# Side-chain changes in a nanobody designed against a bacterial dehydratase

The chemical problem at this site was to cover two kinds of surface with one binder. The target, a putative bacterial pterin-4-alpha-carbinolamine dehydratase, presented a helical face rich in aromatic and methionine side chains, beside a strand and loops bearing acidic and polar groups. Nothing here was measured experimentally: all structures and binding effects were predicted by computation.

Target sequence: MSNTPEGWQQRDNALHREFDFADFSAAFAFMTRVAMLAERHGHHPDWSNSWNRVRISLCSHDAGGVVTQRDIDLAHDISALLDAAS

Starting nanobody: QVQLVESGGGLVQAGGSLRLSCAASGRTSSIYAMGWFRQAPGKEREIVGAILWRSGSTYYADSVRGRVTISRDYAQNTVYLQMNSLKPEDTAVYYCAALLEYYDSSGSSVKFIGYWGQGTQVTVSS

Predicted structure:
Amino acid sequence: MSNTPEGWQQRDNALHREFDFADFSAAFAFMTRVAMLAERHGHHPDWSNSWNRVRISLCSHDAGGVVTQRDIDLAHDISALLDAAS
Amino acid sequence: QVQLVESGGGLVQAGGSLRLSCAASGRTSSIYAMGWFRQAPGKEREIVGAILWRSGSTYYADSVRGRVTISRDYAQNTVYLQMNSLKPEDTAVYYCAALLEYYDSSGSSVKFIGYWGQGTQVTVSS
């Protein structure tokens, strides 16, 4: 709990969050911005998308499949995209 | 691994029409979706619309409601933005964007990589 970013759930050695948007155009815009964040961090999420829904999971596969500070930092920046958009 | 080249921008009179094109080259087999954004002077970049690449299903932002159509040429890896009834407030730099989808070696985990074009200026005169 102490290192879990607000809005994310830590389970099975990963940080998880699901995002719902009005339609695919909004989901596409979000996914594009997250992809750019991932490039800047050098750290890429595991993803799924179904129409307006985006699921993101973060863990550090190169550290043995656990959550590290890199996952936490990226989770915070992803969440900040939602705050700026409102 | 993918390059996006926009074309078709320019100066057009209010009420006119313009068709933008964006050709993708490189490793285009991984394209999941493509779309268009725009950025007016002094404003944040906003979504115009997107197309799911395999199905061709299109989705549009409310701000362009009824005035734009996105289509694609699947074989040429090109997405189009047809804009009609243009207004001065449509003046912006228009950006093509693509999301590419990659699976890990097991096929159970998906990564997305995003690409932007350099943008093409559209100016609508009154």
């Amino acid at each position: 709990m102490s290192n879990t970013p607000e809005g994310w759930q830590q389970r099975d050695n990963a940080l998880h969050r699901e995002f719902d948007f009005a339609d695919f155009s909004a989901a596409f815009a979000f996914m594009t911005r997250v992809a750019m964040l991932a490039e800047r961090h050098g750290h890429h999420p595991d993803w799924s998308n179904s129409w307006n829904r985006v699921r993101i999971s973060l863990c550090s596969h190169d550290a043995g499949g656990v959550v590290t500070q890199r996952d936490i930092d990226l989770a915070h920046d992803i969440s900040a995209l939602l705050d700026a958009a409102s | 691994q993918v390059q996006l080249v926009e074309s078709g921008g320019g100066l057009v009179q209010a009420g006119g029409s313009l068709r933008l094109s964006c050709a993708a080259s490189g490793r285009t087999s991984s394209i999941y979706a493509m779309g268009w954004f725009r950025q007016a002077p002094g404003k944040e970049r906003e979504i115009v619309g997107a197309i799911l690449w395999r199905s061709g299903s299109t989705y549009y932002a409310d701000s362009v409601r009824g005035r734009v159509t996105i289509s694609r040429d699947y074989a040429q890896n090109t997405v189009y933005l047809q804009m009609n009834s243009l207004k001065p407030e449509d003046t912006a730099v228009y950006y093509c964007a693509a999301l590419l989808e990659y699976y890990d070696s097991s096929g159970s985990s998906v990564k997305f990589i995003g690409y932007w074009g350099q943008g093409t200026q559209v100016t609508v005169s009154s």

Residues are numbered sequentially along each chain, without an antibody numbering scheme. Every change was made in the binder, and the residues it is said to contact belong to the target. Each round was built on and compared with the working design, the best up to that point.

## Round 1

Gly35Asp + Ala50Leu + Ser109Thr + Phe112Ser spanned all three binding loops. Gly35 had grazed target Phe28, Ala50 had rested on Phe24 and Phe28, Ser109 had hydrogen-bonded to Asp46, and Phe112 had lain against Met31 and Trp47. The variant severely underperformed in silico. No reliable complex emerged, possibly because charge and bulk crowded target Phe28 while an aromatic contact was removed.

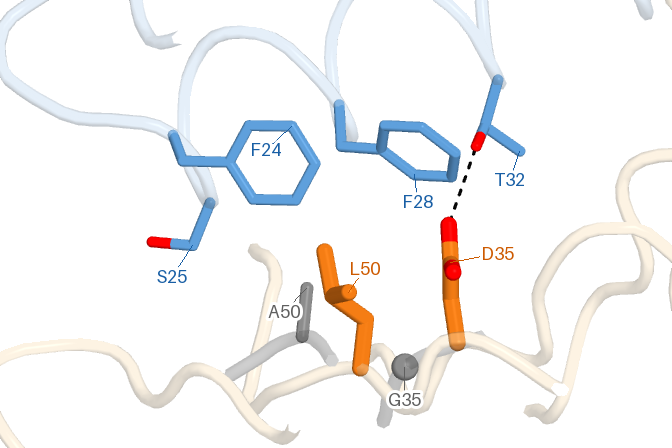
Ala50Leu and Gly35Asp near target Phe24 and Phe28, with old side chains gray, new ones orange and target residues blue. Only one of the repeated predictions is pictured each time, with dashes for its possible hydrogen bonds; the text follows the consensus of the predictions, so the two can differ.

## Round 2

Phe112Tyr + Gly114Asn altered CDR3, where Phe112 had met target Met31 and Trp47 and Gly114 had skimmed Ala35 and Met36. This pair underperformed by a wide margin. Its binding mode was uncertain; added polar groups may have suited this nonpolar patch poorly.

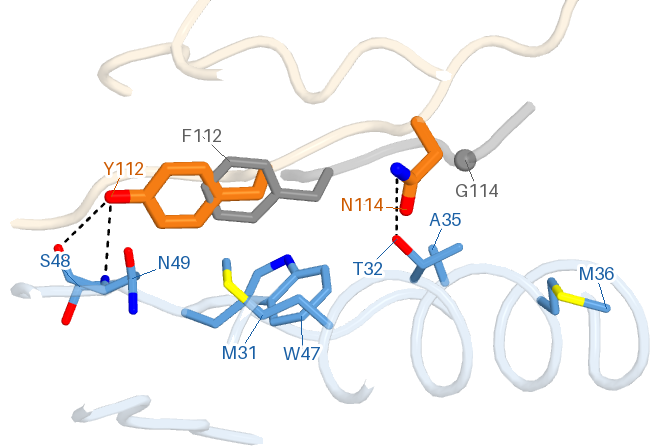
Phe112Tyr and Gly114Asn with target Met31, Ala35, Met36 and Trp47.

## Round 3

Tyr32His + Ser109Asp + Val110Phe + Phe112Trp came next. In CDR1, Tyr32 had touched target Phe24 and hydrogen-bonded to Asn49. In CDR3, Ser109 had bonded to Asp46, Val110 had paired backbones with Trp47, and Phe112 had contacted Met31 and Trp47. Computed performance fell steeply. The binder could not be placed with confidence, and repulsion between Asp109 and target Asp46 was one plausible cause.

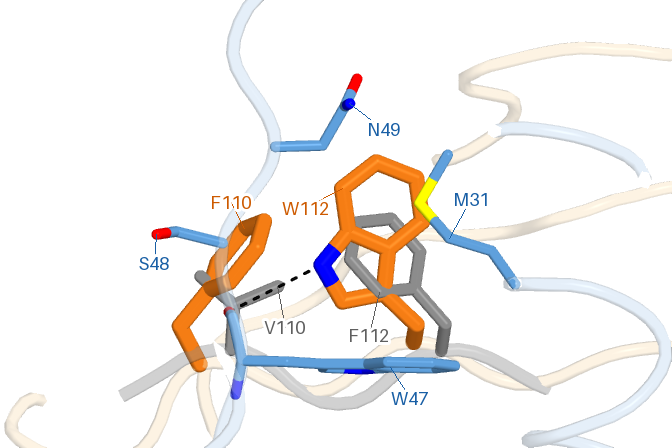
Phe112Trp and Val110Phe beside target Met31 and Trp47.

## Round 4

Ala50Tyr + Ala97Ser + Tyr115Glu replaced two alanines lying against target Phe28, the first also against Phe24, and a CDR3 tyrosine that brushed Met36. The result greatly underperformed the working design. No dependable complex was predicted, perhaps because a tyrosine ring could not fit where a methyl group had sat.

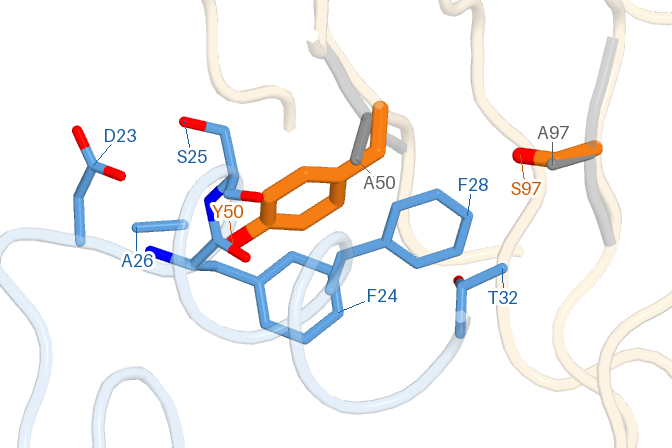
Ala50Tyr and Ala97Ser near target Phe24 and Phe28, with the variant overlaid on the earlier design's pose.

## Round 5

In Ala33Gln + Tyr59Met + Ser109Asp + Phe112Trp, the outgoing Ala33 had contacted target Phe24 and Phe28, Tyr59 had covered Phe24 and Ser25, Ser109 had bonded to Asp46, and Phe112 had met Met31 and Trp47. Heavy underperformance followed in silico. The complex was again ill-defined. Asp109 and Trp112 were shared with round 3, casting suspicion on both without separating them.

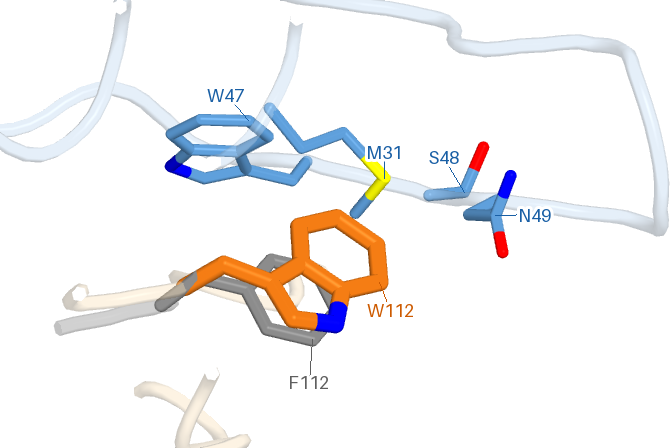
Phe112Trp near target Met31 and Trp47, with the variant superposed on the earlier design's pose.

## Round 6

Leu52Ile + Tyr59Ala + Ser109Arg changed two CDR2 residues on target Phe24, with Tyr59 also on Ser25, and the serine bonded to Asp46. The variant outperformed the starting nanobody in silico and became the working design.

Ala59 contacted target Asp23, Phe24, Ser25 and Trp51, and binder Ile52 and Ser57 also reached Trp51, although binder Tyr32 left Phe24. Arg109 formed a salt bridge with target Asp46 and lay against His61. Removing the bulky tyrosine may have let CDR2 settle closer while arginine complemented the acid, but the contributions were not isolated.

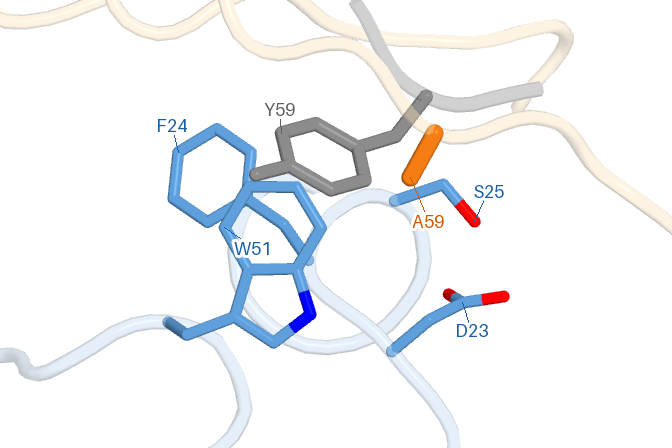
Tyr59Ala among target Asp23, Phe24, Ser25 and Trp51.

## Round 7

Ile52Leu + Ala59Gly + Leu99Ala + Gly114His altered both CDR2 residues spanning target Phe24 and Trp51, a CDR3 leucine on Phe28 and Met31, and a glycine skirting Ala35. The combination underperformed badly.

His114 gained a hydrogen bond to target Thr32, but Leu52 missed Trp51, Gly59 and Ala99 kept only marginal contacts, and binder Ile47 and Ala97 came away from Phe28. The lost nonpolar packing probably outweighed the new bond.

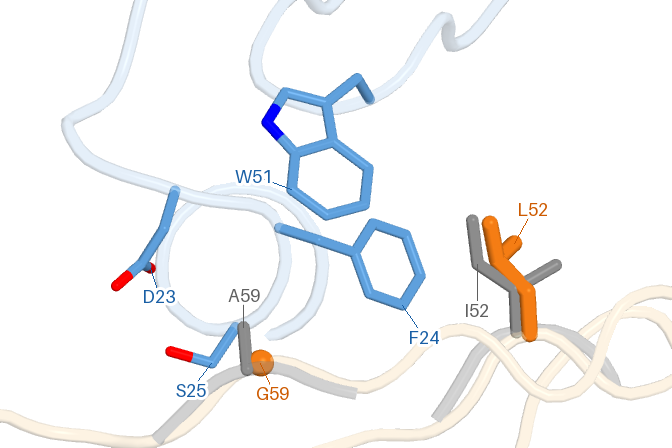
Ala59Gly and Ile52Leu near target Phe24, Ser25 and Trp51.

## Round 8

Ala59Tyr + Arg109Ser + Lys111Arg restored two starting residues and exchanged one base for another. Ala59 had touched target Asp23, Phe24, Ser25 and Trp51, while Arg109 and Lys111 had both paired with Asp46. In silico, this fell far short of the working design.

Ser109 offered target Asp46 only a hydrogen bond and Arg111 lay against His44, so both salt bridges disappeared. Tyr59 still reached target Trp51, but binder Ile52 and Ser57 did not. Both losses probably mattered.

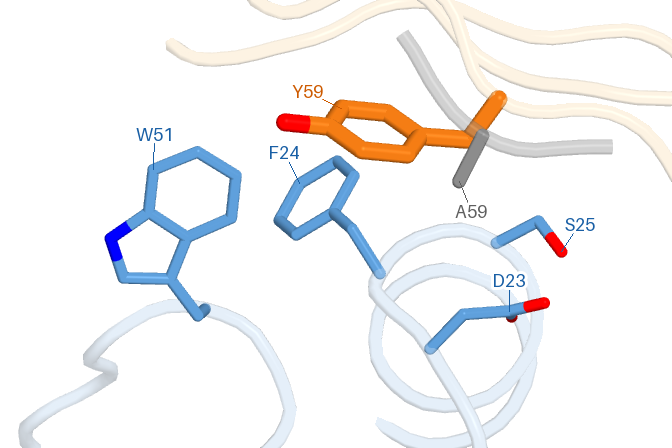
Ala59Tyr with target Asp23, Phe24, Ser25 and Trp51.

## Round 9

Ala50Tyr + Ala97Gly + Leu99Phe + Arg109His replaced three residues surrounding target Phe28, along with the arginine on Asp46 and His61. The variant underperformed drastically. It had no trustworthy placement; two added rings may have overfilled the space around target Phe28, and histidine would be a weaker partner for the acid.

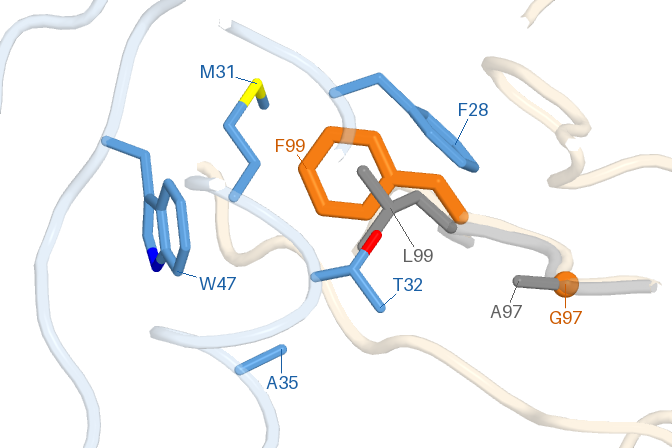
Leu99Phe and Ala97Gly near target Phe28 and Met31, with the variant set onto the earlier design's pose.

## Round 10

Before Ile52Met + Val110Leu + Lys111Arg + Ile113Asn, Ile52 had contacted target Phe24 and Trp51, Val110 had paired backbones with Trp47, Lys111 had bridged to Asp46, and Ile113 had grazed Ala35, Glu39 and His44. This set outperformed the working design in silico, and all four changes were carried forward.

Met52, Leu110 and Asn113 kept their predecessors' contacts. Arg111 retained the salt bridge, unlike in round 8, while touching target His44 and hydrogen-bonding to the Pro45 backbone. Those additions may have helped, as may a polar residue at the interface rim, but no single change could be credited.

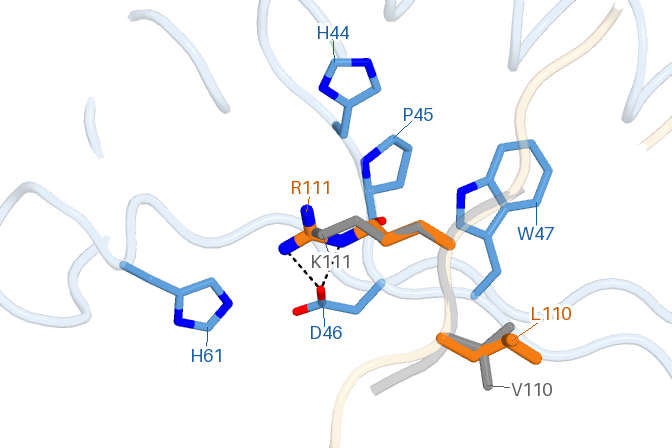
Lys111Arg and Val110Leu along target His44, Pro45, Asp46 and Trp47.

## Round 11

Ala33Gly + Ile51Tyr + Arg111Gly + Phe112Asn removed a methyl group from between target Phe24 and Phe28, enlarged a CDR2 residue barely reaching Phe24, and replaced the side chains engaging Asp46 and Trp47. A large underperformance resulted. No convincing complex formed, plausibly because CDR3 lost a salt bridge and an aromatic contact together.

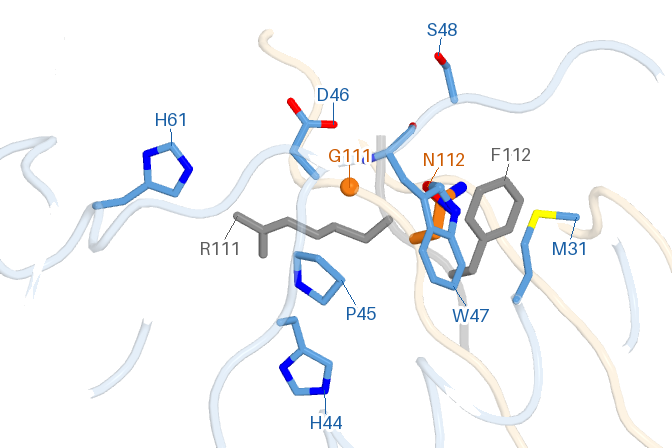
Arg111Gly and Phe112Asn near target Met31, Asp46 and Trp47.

## Round 12

Ala33Phe + Leu99Trp enlarged two binder residues on target Phe28; Ala33 had also touched Phe24, and Leu99 had touched Met31 and Thr32. The pair strongly underperformed in silico. Its placement was unresolved, suggesting that this hydrophobic face had no room for both rings.

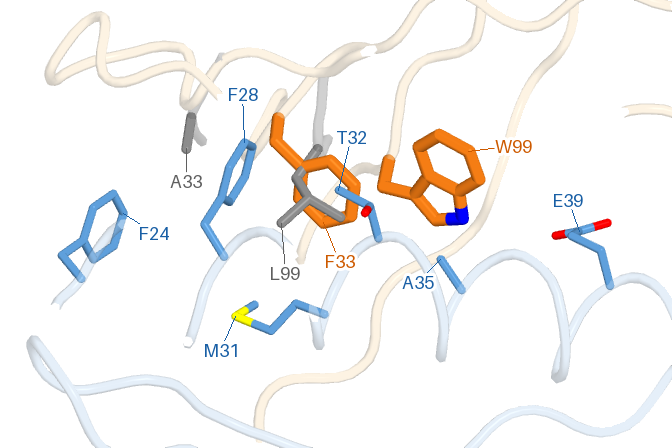
Ala33Phe and Leu99Trp near target Phe24, Phe28, Met31 and Thr32.

## Round 13

Met52Phe + Phe112Ile exchanged the methionine on target Phe24 and Trp51 and the phenylalanine on Met31 and Trp47. The variant underperformed, though only moderately.

Phe52 kept both partners, and binder Arg109 regained a salt bridge with target Asp46, but Ile112 touched only Trp47. The shorter, branched side chain's failure to reach target Met31 was a likely cost.

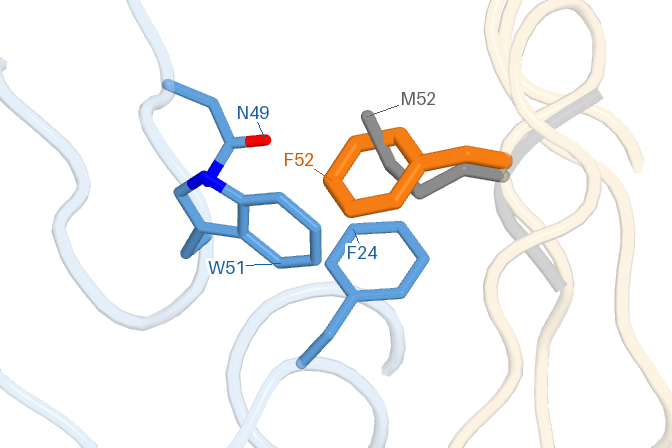
Met52Phe beside target Phe24, Asn49 and Trp51.

## Round 14

Tyr32Thr + Thr58Phe replaced the CDR1 tyrosine hydrogen-bonded to target Asn49 and a CDR2 threonine at the edge of Trp51. It underperformed the working design substantially.

Neither new residue held a consistent contact. Binder Arg111 lost its salt bridge with target Asp46, although binder Asp104 also moved away from that like charge. Threonine was probably too short to reach target Asn49.

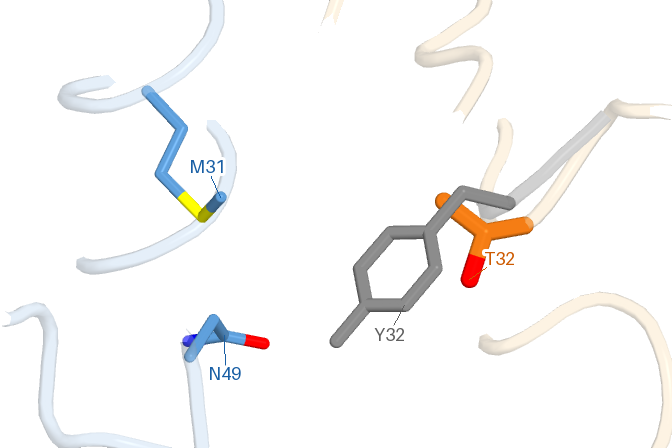
Tyr32Thr near target Met31 and Asn49.

## Round 15

Tyr32Thr + Met52Leu altered the same tyrosine on target Asn49, together with the methionine on Phe24 and Trp51. Underperformance in silico was again large. No binding mode was well supported. Since leucine had occupied position 52 in the well-defined starting complex, losing the tyrosine seemed the likelier cause.

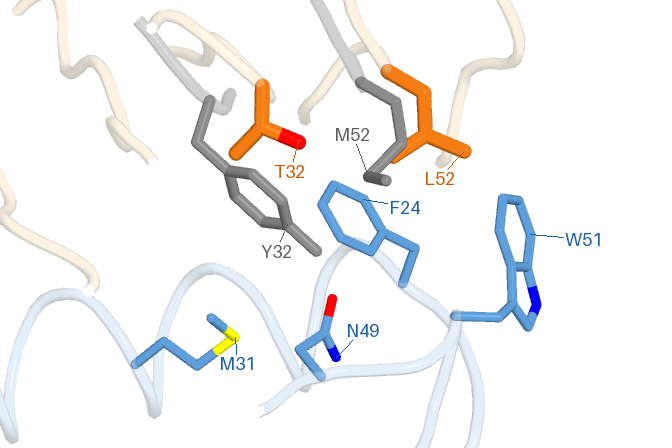
Met52Leu and Tyr32Thr with target Phe24, Asn49 and Trp51.

## Round 16

Ala33Ile + Leu110Pro + Phe112Tyr changed the alanine on target Phe24 and Phe28, the leucine backbone-paired with Trp47, and the phenylalanine on Met31 and Trp47. These changes left the variant far behind in silico.

Tyr112 kept both contacts, but Ile33 lost target Phe24 and binder Met52 lost Trp51. Pro110 hardly reached target Trp47; proline has no amide hydrogen, which probably explained the loss of backbone pairing.

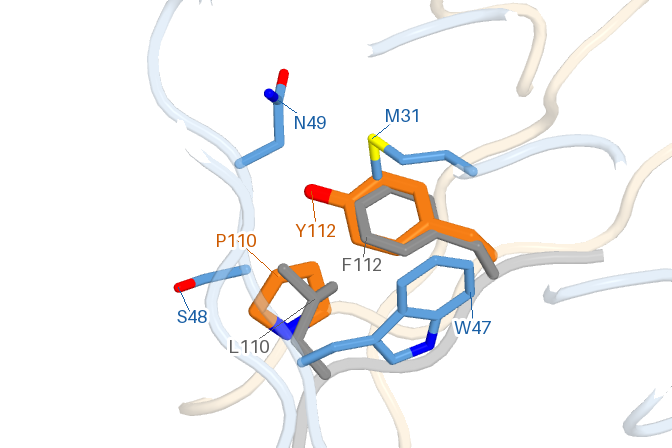
Phe112Tyr and Leu110Pro beside target Met31 and Trp47.

## Round 17

Thr58Ile + Arg111Lys replaced the threonine bordering target Trp51 and the arginine engaging His44, Pro45 and Asp46. The pair outperformed the working design in silico and was retained.

Ile58 remained peripheral. Lys111 kept the salt bridge, lay against target Pro45 and hydrogen-bonded to the backbones of both His44 and Pro45. Its compact ammonium group may have fitted these carbonyls well, although lysine and arginine each appeared in improved designs and Ile58 may also have contributed.

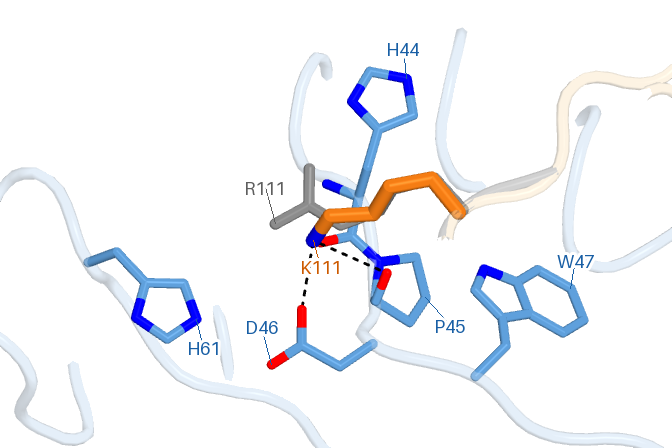
Arg111Lys with target His44, Pro45 and Asp46.

## Round 18

Met52Glu + Tyr103Pro + Arg109Ser + Lys111Arg altered the methionine on target Phe24 and Trp51, a CDR3 tyrosine without stable contacts, the arginine on Asp46 and His61, and the lysine on His44, Pro45 and Asp46. The variant underperformed sharply in silico.

Glu52 placed a charge against both aromatic rings, and Pro103 stayed out of contact. Ser109 scarcely touched target Asp46, while Arg111 engaged only His44. As in round 8, the acid was left without a salt bridge, probably a substantial cost.

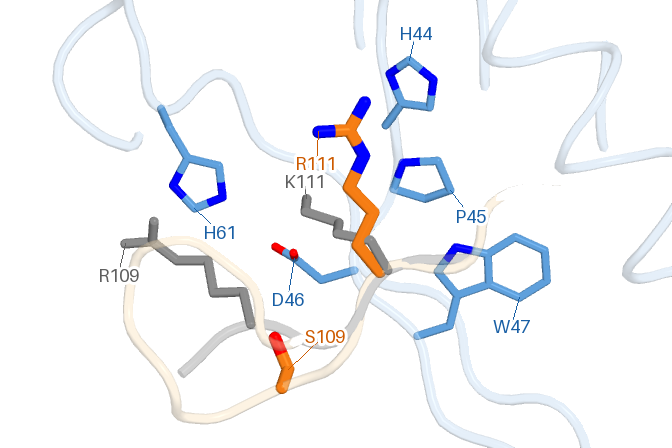
Lys111Arg and Arg109Ser near target His44, Asp46 and His61.

## The resulting design and the preferences of the site

The round 17 design was the best overall. It carried Leu52Met + Thr58Ile + Tyr59Ala + Ser109Arg + Val110Leu + Ile113Asn, greatly outperformed the start in silico and had a confidently predicted interface.

Final nanobody: QVQLVESGGGLVQAGGSLRLSCAASGRTSSIYAMGWFRQAPGKEREIVGAIMWRSGSIAYADSVRGRVTISRDYAQNTVYLQMNSLKPEDTAVYYCAALLEYYDSSGSRLKFNGYWGQGTQVTVSS

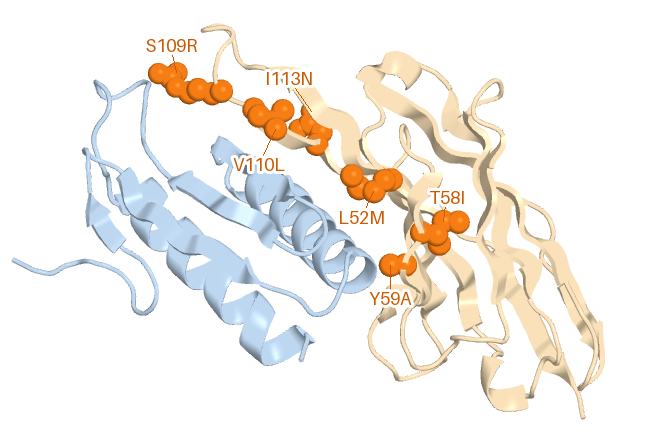
The whole final complex, with the target pale blue, the binder pale orange and side chains that differ from the start as orange spheres.

On the helical face, the predictions favored a close nonpolar fit around target Phe24 and Phe28: alanine at binder positions 33, 50 and 97 and leucine at 99, supported by framework Phe37 and Ile47, with Trp116 covering target Thr32 and Met36. In CDR2, they favored Ala59 and a hydrophobic residue such as Met52, extending the interface to target Trp51.

Along the strand, they favored binder Tyr32 for target Asn49, a residue capable of backbone pairing with Trp47 at position 110, and Phe112 across Met31 and Trp47. Near target Asp46, they favored Arg109 and a base at 111, with at least one salt bridge.

Most changes were tested in groups, so the warnings are inferences. The predictions argued against bulky or polar groups around target Phe28, an acid at binder position 52 or 109, proline at 110, and replacing binder Tyr32 or Phe112.